# Editing a minibinder against a YbaB/EbfC family DNA-binding protein

The surface covered on the target, a YbaB/EbfC family DNA-binding protein, was mostly helical, with exposed tryptophan and leucine side chains at one end and a run of acidic residues at the other. A 63-residue minibinder lay across it.

Target sequence: MSHPAPYPVRLADEITRQLGQLSDHLSQLPPPQAAQVIARVLDPDNGVLGGVTHLVITGSHFAKSEAERGALPAEVWLAMGRAANELHDISLDLDEHQDLLQHLGTRPATSAAKPPAPAPLVVRRRR

Starting binder sequence: MDIFERIFRRYEAGYFEPYEEFEEELEARGISPEEFARRMLERFPESERFVEQFLRYLRHRRR

Folding the sequences together gives this model.
Amino acid sequence: MSHPAPYPVRLADEITRQLGQLSDHLSQLPPPQAAQVIARVLDPDNGVLGGVTHLVITGSHFAKSEAERGALPAEVWLAMGRAANELHDISLDLDEHQDLLQHLGTRPATSAAKPPAPAPLVVRRRR
Amino acid sequence: MDIFERIFRRYEAGYFEPYEEFEEELEARGISPEEFARRMLERFPESERFVEQFLRYLRHRRR
């Protein structure tokens, strides 16, 4: 009988699946509820983005230990550290808009009023 | 090469330790965040964004 993956590996797979489900729900929500979800996701301390950042930091610490043992090149530790720092930077950039998202999230979900048109989106650049 | 140049060159190459480790390294060396910022900007004015982001991280982190 084959061994199932260890629970933490299965947990990572489940989180990935649940993020997809959350994205699907988000596309169907009325704007106030969508704003509440987005504000929670982007919260730098208690949200999904903060959680991903913490995982990358933990991975950087692991890579440092393995580099000290000669099992990984030090470049992995430092590449992950740099990535974690950039995620912090992104989270704090987005945090400047948290109040606007939370304010939209407190409006009644009504079809009688339309919010103002949002500002044009700025597309994030890769690397 | 002095320590501030080594820090900036590593950052420019796309490699850096997590901010928490870097903060601990500065503390162990007796370098305050204010001294780090002053010395980096004096030597490498183009490091302004990096320095500002690090200082913002420190202000945000719960202490």

The binder's loop from Tyr15 to Pro18 ran along the target helix between Glu75 and Asn85. From binder helix 2, Tyr19 reached target His88 and Asp89, while Glu21 met target His61, Lys64 and Trp77. Binder helix 4 covered the target's acidic end and its loop residue Asp45.

Each round edited the template, meaning the best design so far. All structures were predicted, and every change in binding was a computational model's assessment of them rather than a measurement.

## Round 1: Y15R

Y15R made a poorer predicted binder and was dropped. The binder's Tyr15 had rested against target Glu75, Leu78 and Ala79. Arginine formed a salt bridge with Glu75 but left Ala79, and binder Tyr11 and Phe16 lost contacts with target Arg82. The charge pair apparently could not make up for the ring's help in seating the loop.

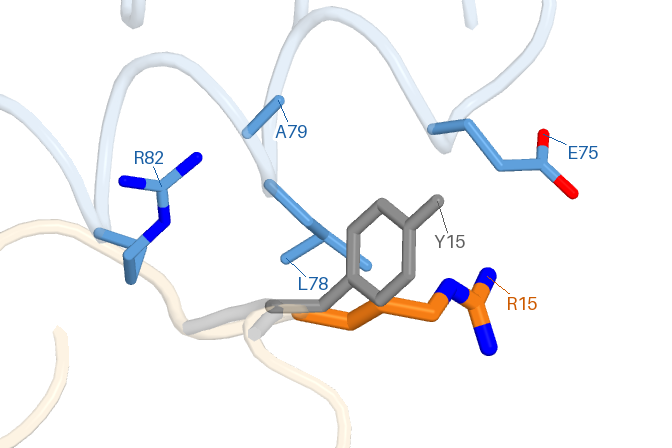
Y15R, with the old side chain in gray, the new one in orange, and target Glu75, Leu78, Ala79 and Arg82 in blue. Throughout, dashed lines are the polar contacts of just the one model drawn; the text counts only contacts that most of the models share.

## Round 2: P18L

With P18L, the design was predicted to bind far more weakly. Binder Pro18 had fitted against target Ser60 and Gly81, whereas the variant could not be placed reliably. Proline is compact and restricts the backbone, so leucine may have cost both fit and loop shape.

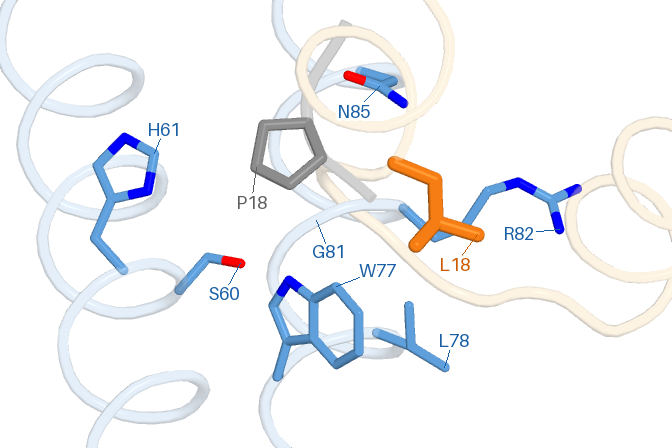
P18L laid onto the template's pose, near target Ser60, Trp77, Gly81 and Asn85.

## Round 3: Y19S

Y19S underperformed badly in silico. Binder Tyr19 had lain along target Asn85, His88 and Asp89, hydrogen bonding to Asp89 through its side chain and to Asn85 through its backbone. No dependable binding position emerged with serine, which keeps a hydroxyl but probably lacked the ring's reach and surface.

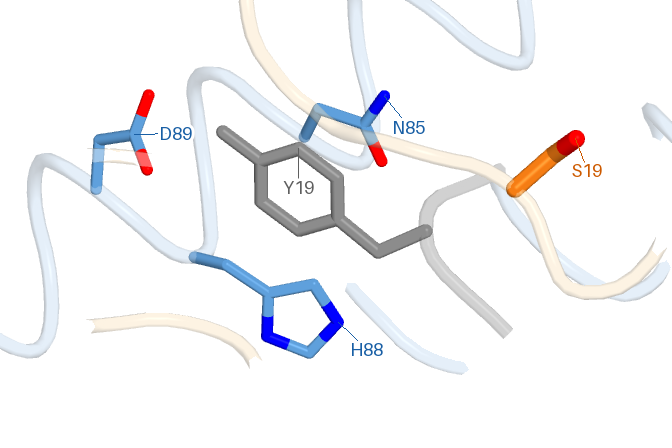
Y19S superimposed on the template's pose, beside target Asn85, His88 and Asp89.

## Round 4: P18E

The P18E variant was expected to be a much weaker binder. Glutamate made no lasting contact in place of proline's fit against target Ser60 and Gly81, and the binder adopted a different pose. A flexible, charged side chain seemed ill suited to so close an approach to the helix.

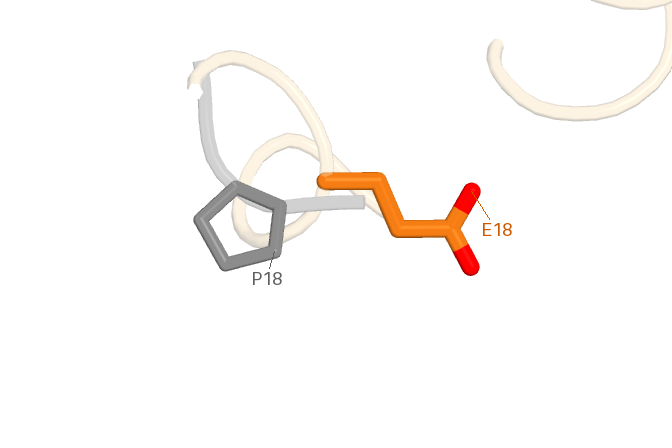
P18E with the old binder laid onto the new pose, where no target residue was close enough to draw.

## Round 5: Q53N

Q53N was predicted to bind more tightly and became the template. On binder helix 4, Gln53 had simply leaned on target Asp89. Asparagine kept that contact and added a hydrogen bond, suggesting that the shorter side chain positioned its amide better. Binder Arg49 also gained a salt bridge to target Asp93.

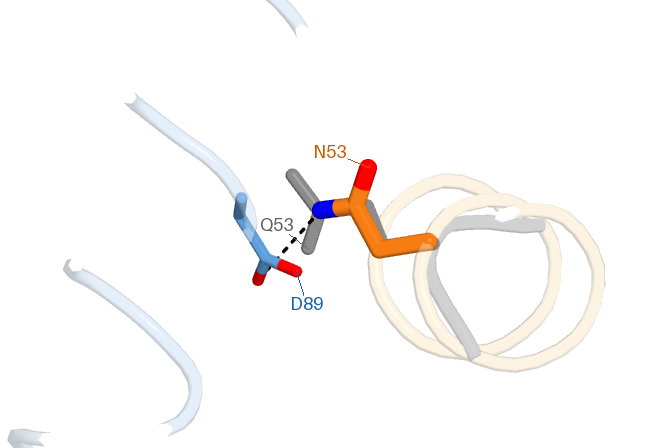
Q53N beside target Asp89.

## Round 6: Y15W, E17Y and E20L

Together, Y15W, E17Y and E20L gave a much poorer predicted binder. Binder Trp15 kept tyrosine's partners, Tyr17 added contact with target Leu78, and position 20 stayed off the target. The only contact lost was binder Glu21's packing against target His61. These small differences did not explain so large a drop, and no single edit could be blamed.

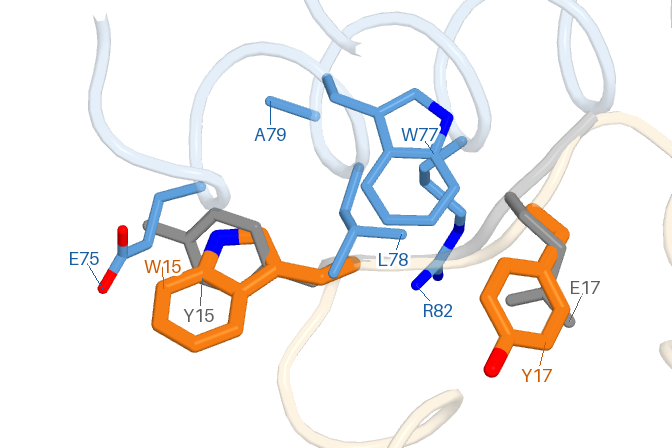
Y15W and E17Y among target Glu75, Trp77, Leu78, Ala79 and Arg82.

## Round 7: R56H

In silico, R56H greatly underperformed the template. Arg56, on binder helix 4, had formed salt bridges with target Asp93 and Glu96, lain against Leu92 and hydrogen bonded to the Asp89 backbone. The variant's placement was uncertain. Histidine, shorter and mostly neutral, presumably could not span this acidic patch.

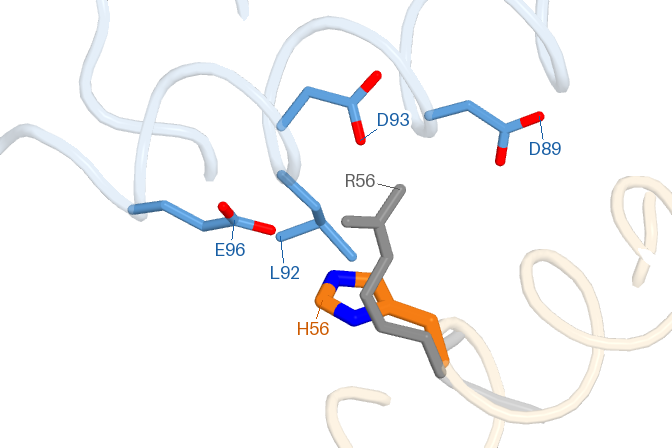
R56H laid onto the template's pose, facing target Asp89, Leu92, Asp93 and Glu96.

## Round 8: E17V

E17V was predicted to bind much more weakly. This binder loop position kept its backbone hydrogen bond to target Asn85 but no longer touched Trp77. The binder shifted, its Tyr11 moving from target Arg82 to Asn85 and Asp89, and its Tyr15 leaving target Glu75. Short, branched valine may have been unable to reach the tryptophan.

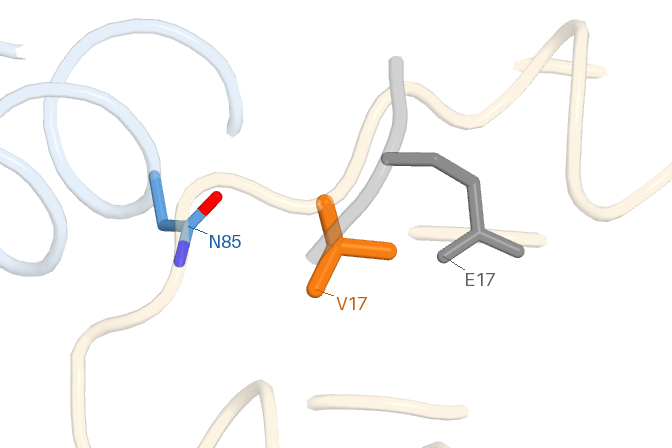
E17V near target Asn85, with the old binder laid onto the new pose.

## Round 9: E20Q

Predicted binding was essentially unchanged by E20Q, and the template kept Glu20. Neither side chain at this binder helix 2 position engaged the target consistently, which may be why removing the charge mattered little.

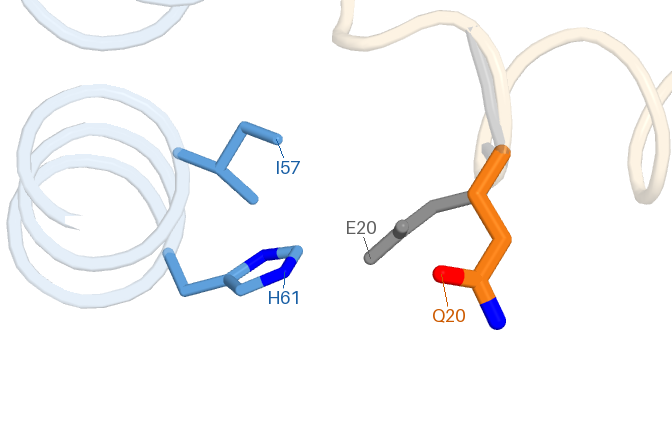
E20Q with target Ile57 and His61.

## Round 10: F16M, P18H and Y19T

The combination of F16M, P18H and Y19T was expected to be a far weaker binder. In the template, binder Phe16 had made backbone hydrogen bonds with target Leu78 and Arg82, close to where binder Pro18 and Tyr19 met the same helix. The variant found no convincing pose. Earlier losses at positions 18 and 19 made those edits plausible causes, but none was isolated.

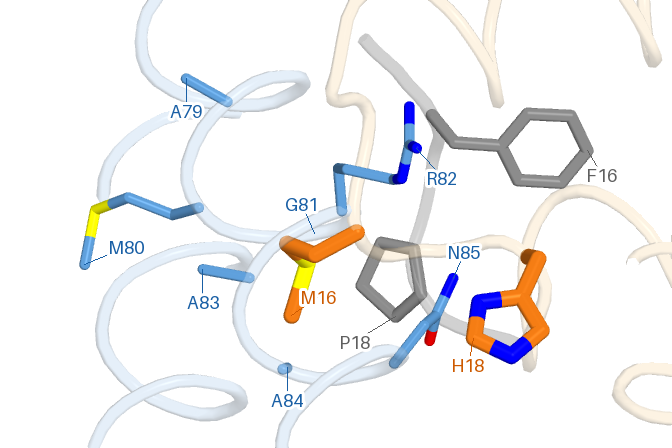
F16M and P18H overlaid on the template's pose, along target Ala79 to Asn85.

## Round 11: P18L

P18L, now on the template containing Asn53, was again a far poorer predicted binder. Leucine lost proline's hold on target Ser60 and Gly81, and the binder slid, its Tyr11 and Tyr15 changing contacts as they had with E17V. The resemblance suggested that both loop positions helped set the binder's alignment on the helix.

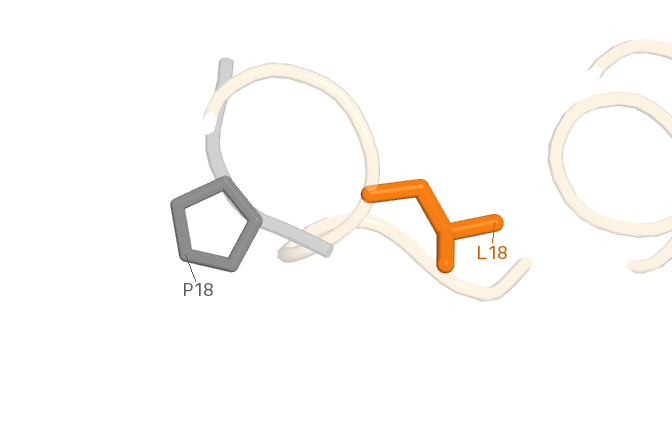
P18L with the old binder laid onto the new pose and no target residue near enough to show.

## Round 12: F16E

F16E outperformed the template in silico and was carried forward with Q53N. Binder Glu16 preserved the backbone hydrogen bonds to target Leu78 and Arg82 and the packing against Arg82, while adding a salt bridge to Arg82 and a hydrogen bond to Asn85. A carboxylate appeared to suit these polar neighbours better than a phenyl ring. Among other adjustments, binder Arg10 reached target Leu78, and binder Glu21 left target His61 to lie against Lys64 and Trp77.

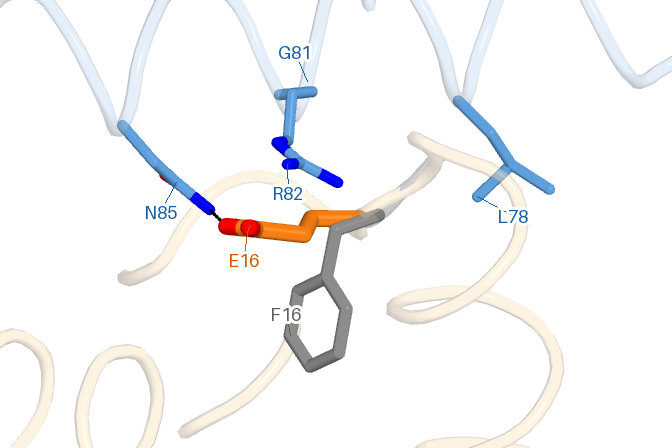
F16E beside target Leu78, Gly81, Arg82 and Asn85.

## Round 13: P18D

With P18D, the design was expected to be a much weaker binder. Binder Pro18 had sat against target Gly81, and the aspartate variant had no trustworthy pose. Glycine offers a carboxylate no countercharge, and losing proline's ring probably loosened the loop as well.

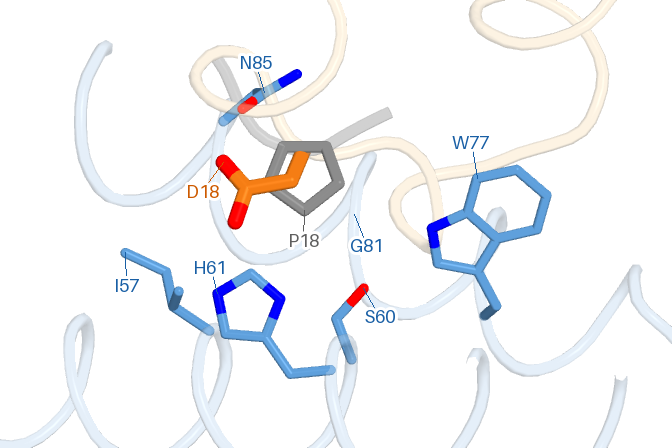
P18D laid onto the template's pose, near target Ser60, Trp77, Gly81 and Asn85.

## Round 14: Y15E, E16S and N53R

Y15E, E16S and N53R together underperformed by a wide margin in silico. Binder Glu15 retained only target Leu78, perhaps repelled by Glu75. Binder Ser16 kept the hydrogen bonds but lost the salt bridge to target Arg82, and binder Tyr11 lost its backbone bond to the same arginine. A new salt bridge from binder Arg53 to target Asp89 did not rescue the set, whose individual effects remained unresolved.

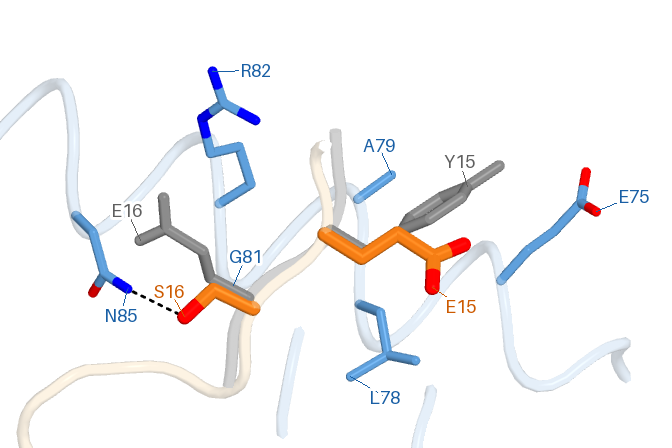
E16S and Y15E with target Glu75, Leu78, Arg82 and Asn85.

## Round 15: H60R

H60R yielded a much poorer predicted binder. His60, on binder helix 4, had hydrogen bonded to target Asp45 and touched Leu92. Although arginine might seem a natural partner for aspartate, the variant could not be positioned with confidence. Histidine's size and shape may have mattered more than added charge.

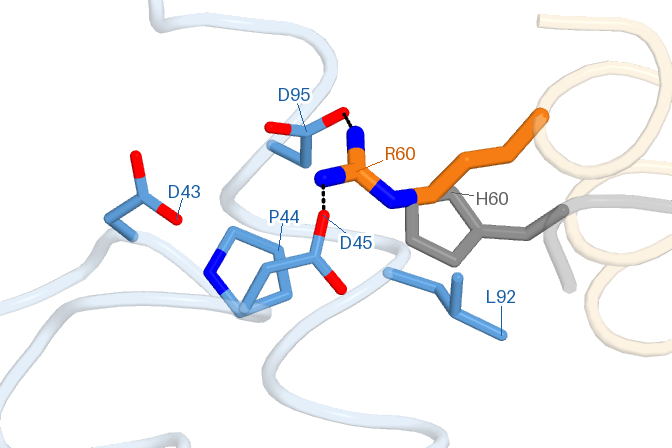
H60R near target Asp43, Pro44, Asp45, Leu92 and Asp95.

## Round 16: E17M, E20I and R49E

The design with E17M, E20I and R49E was predicted to bind more tightly, and all three entered the template. Binder Met17 preserved the contacts with target Trp77 and Asn85, while binder Ile20 only grazed target Ile57 and His61. Binder Tyr19 also regained packing against target Asp89, lost in round 12.

On binder helix 4, Arg49 no longer had a steady partner. Its replacement, Glu49, reached the target's basic tail, forming a salt bridge with Arg126 and a hydrogen bond to the Arg127 backbone. This was the most visible change, but the gain could not be assigned to any one edit.

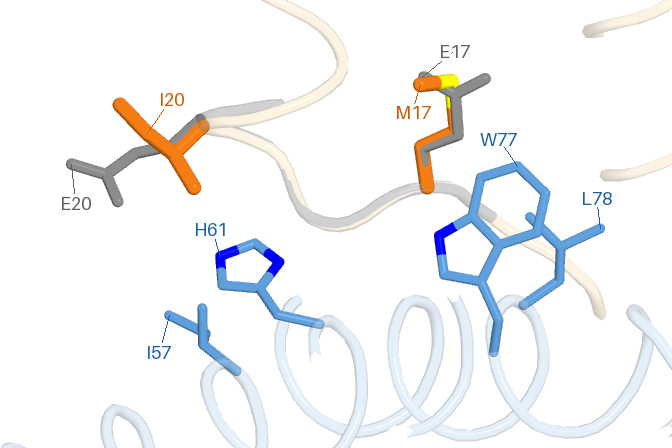
E17M and E20I with target Ile57, His61, Trp77 and Leu78.

## Round 17: Y15R, E52A and R56K

Combining Y15R, E52A and R56K produced a far poorer predicted binder. No reliable arrangement of the complex emerged. Y15R had already been unfavorable alone, and binder Glu52 had only brushed target Arg125. Lysine kept the charge at binder position 56 but may have missed arginine's ability to bond in several directions, though its effect was not separated from the others.

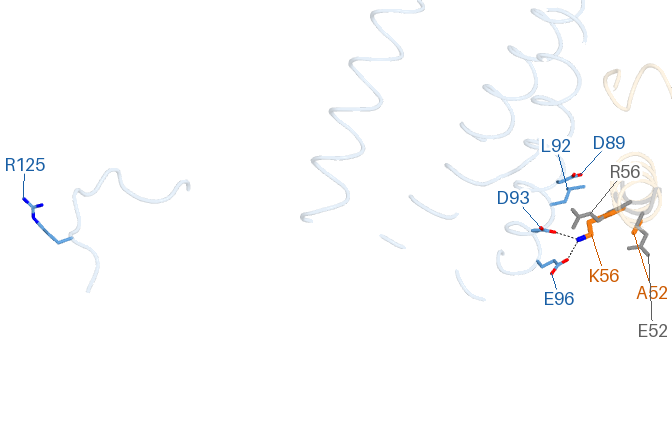
R56K and E52A with target Asp89, Leu92, Asp93, Glu96 and Arg125.

## Round 18: Y19S, E49Q and Y57S

With Y19S, E49Q and Y57S, the design was predicted to bind far more weakly. The edits removed both binder rings that had touched target His88, along with the charge that had paired with target Arg126, and the pose became uncertain. Y19S alone had been costly earlier, so this round said little about the other two.

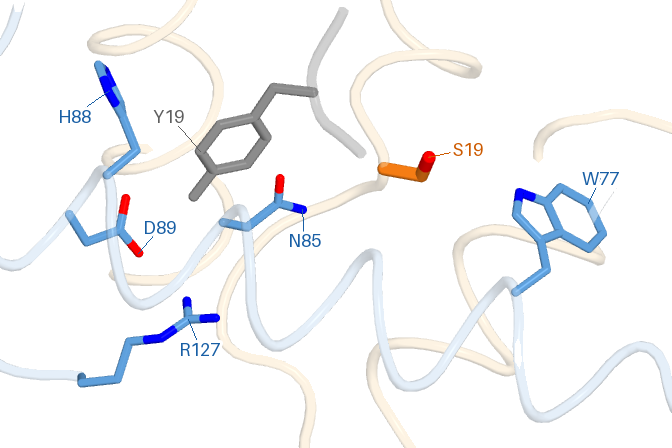
Y19S laid onto the template's pose, with target Trp77, Asn85, His88, Asp89 and Arg127.

## The design with F16E, E17M, E20I, R49E and Q53N

The template from round 16 was the best overall. It had a confidently modelled interface and was expected to be a much stronger binder than the starting design.

Final binder sequence: MDIFERIFRRYEAGYEMPYIEFEEELEARGISPEEFARRMLERFPESEEFVENFLRYLRHRRR

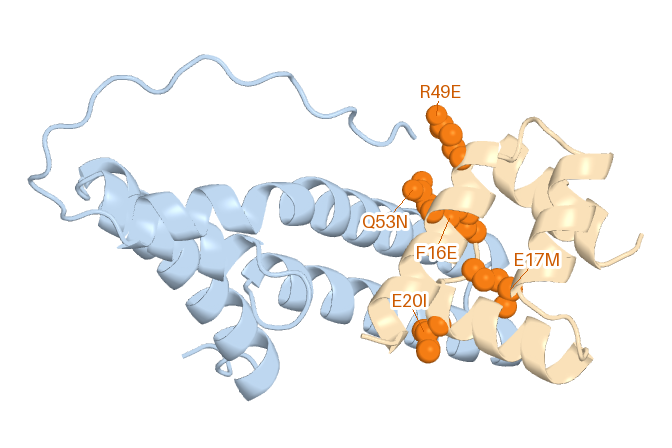
The whole final complex, with the target in pale blue, the binder in pale orange and the side chains changed from the start as orange spheres.

Along the target's central helix, the predictions favored a closely fitted loop. This meant binder Tyr15 over target Leu78 and Ala79, glutamate at binder position 16 for target Arg82 and Asn85, and a long, flexible side chain at binder position 17 for target Trp77. Binder Pro18 against target Gly81 and Tyr19 against target His88 and Asp89 tolerated none of the replacements tried. Binder position 20 looked more permissive, while Glu21, paired with target Lys64, went untested.

On binder helix 4, the predictions favored Asn53 for target Asp89, Arg56 for target Asp93 and Glu96, and His60 for target Asp45 and Leu92. An acid at binder position 49 facing the target's tail, and tyrosine at 57 beside target His88, had support only from combined edits. The models argued against replacing the binder's proline, shrinking its Tyr19, putting valine at its position 17, or trading a well-seated ring for arginine merely because a target acid lay nearby.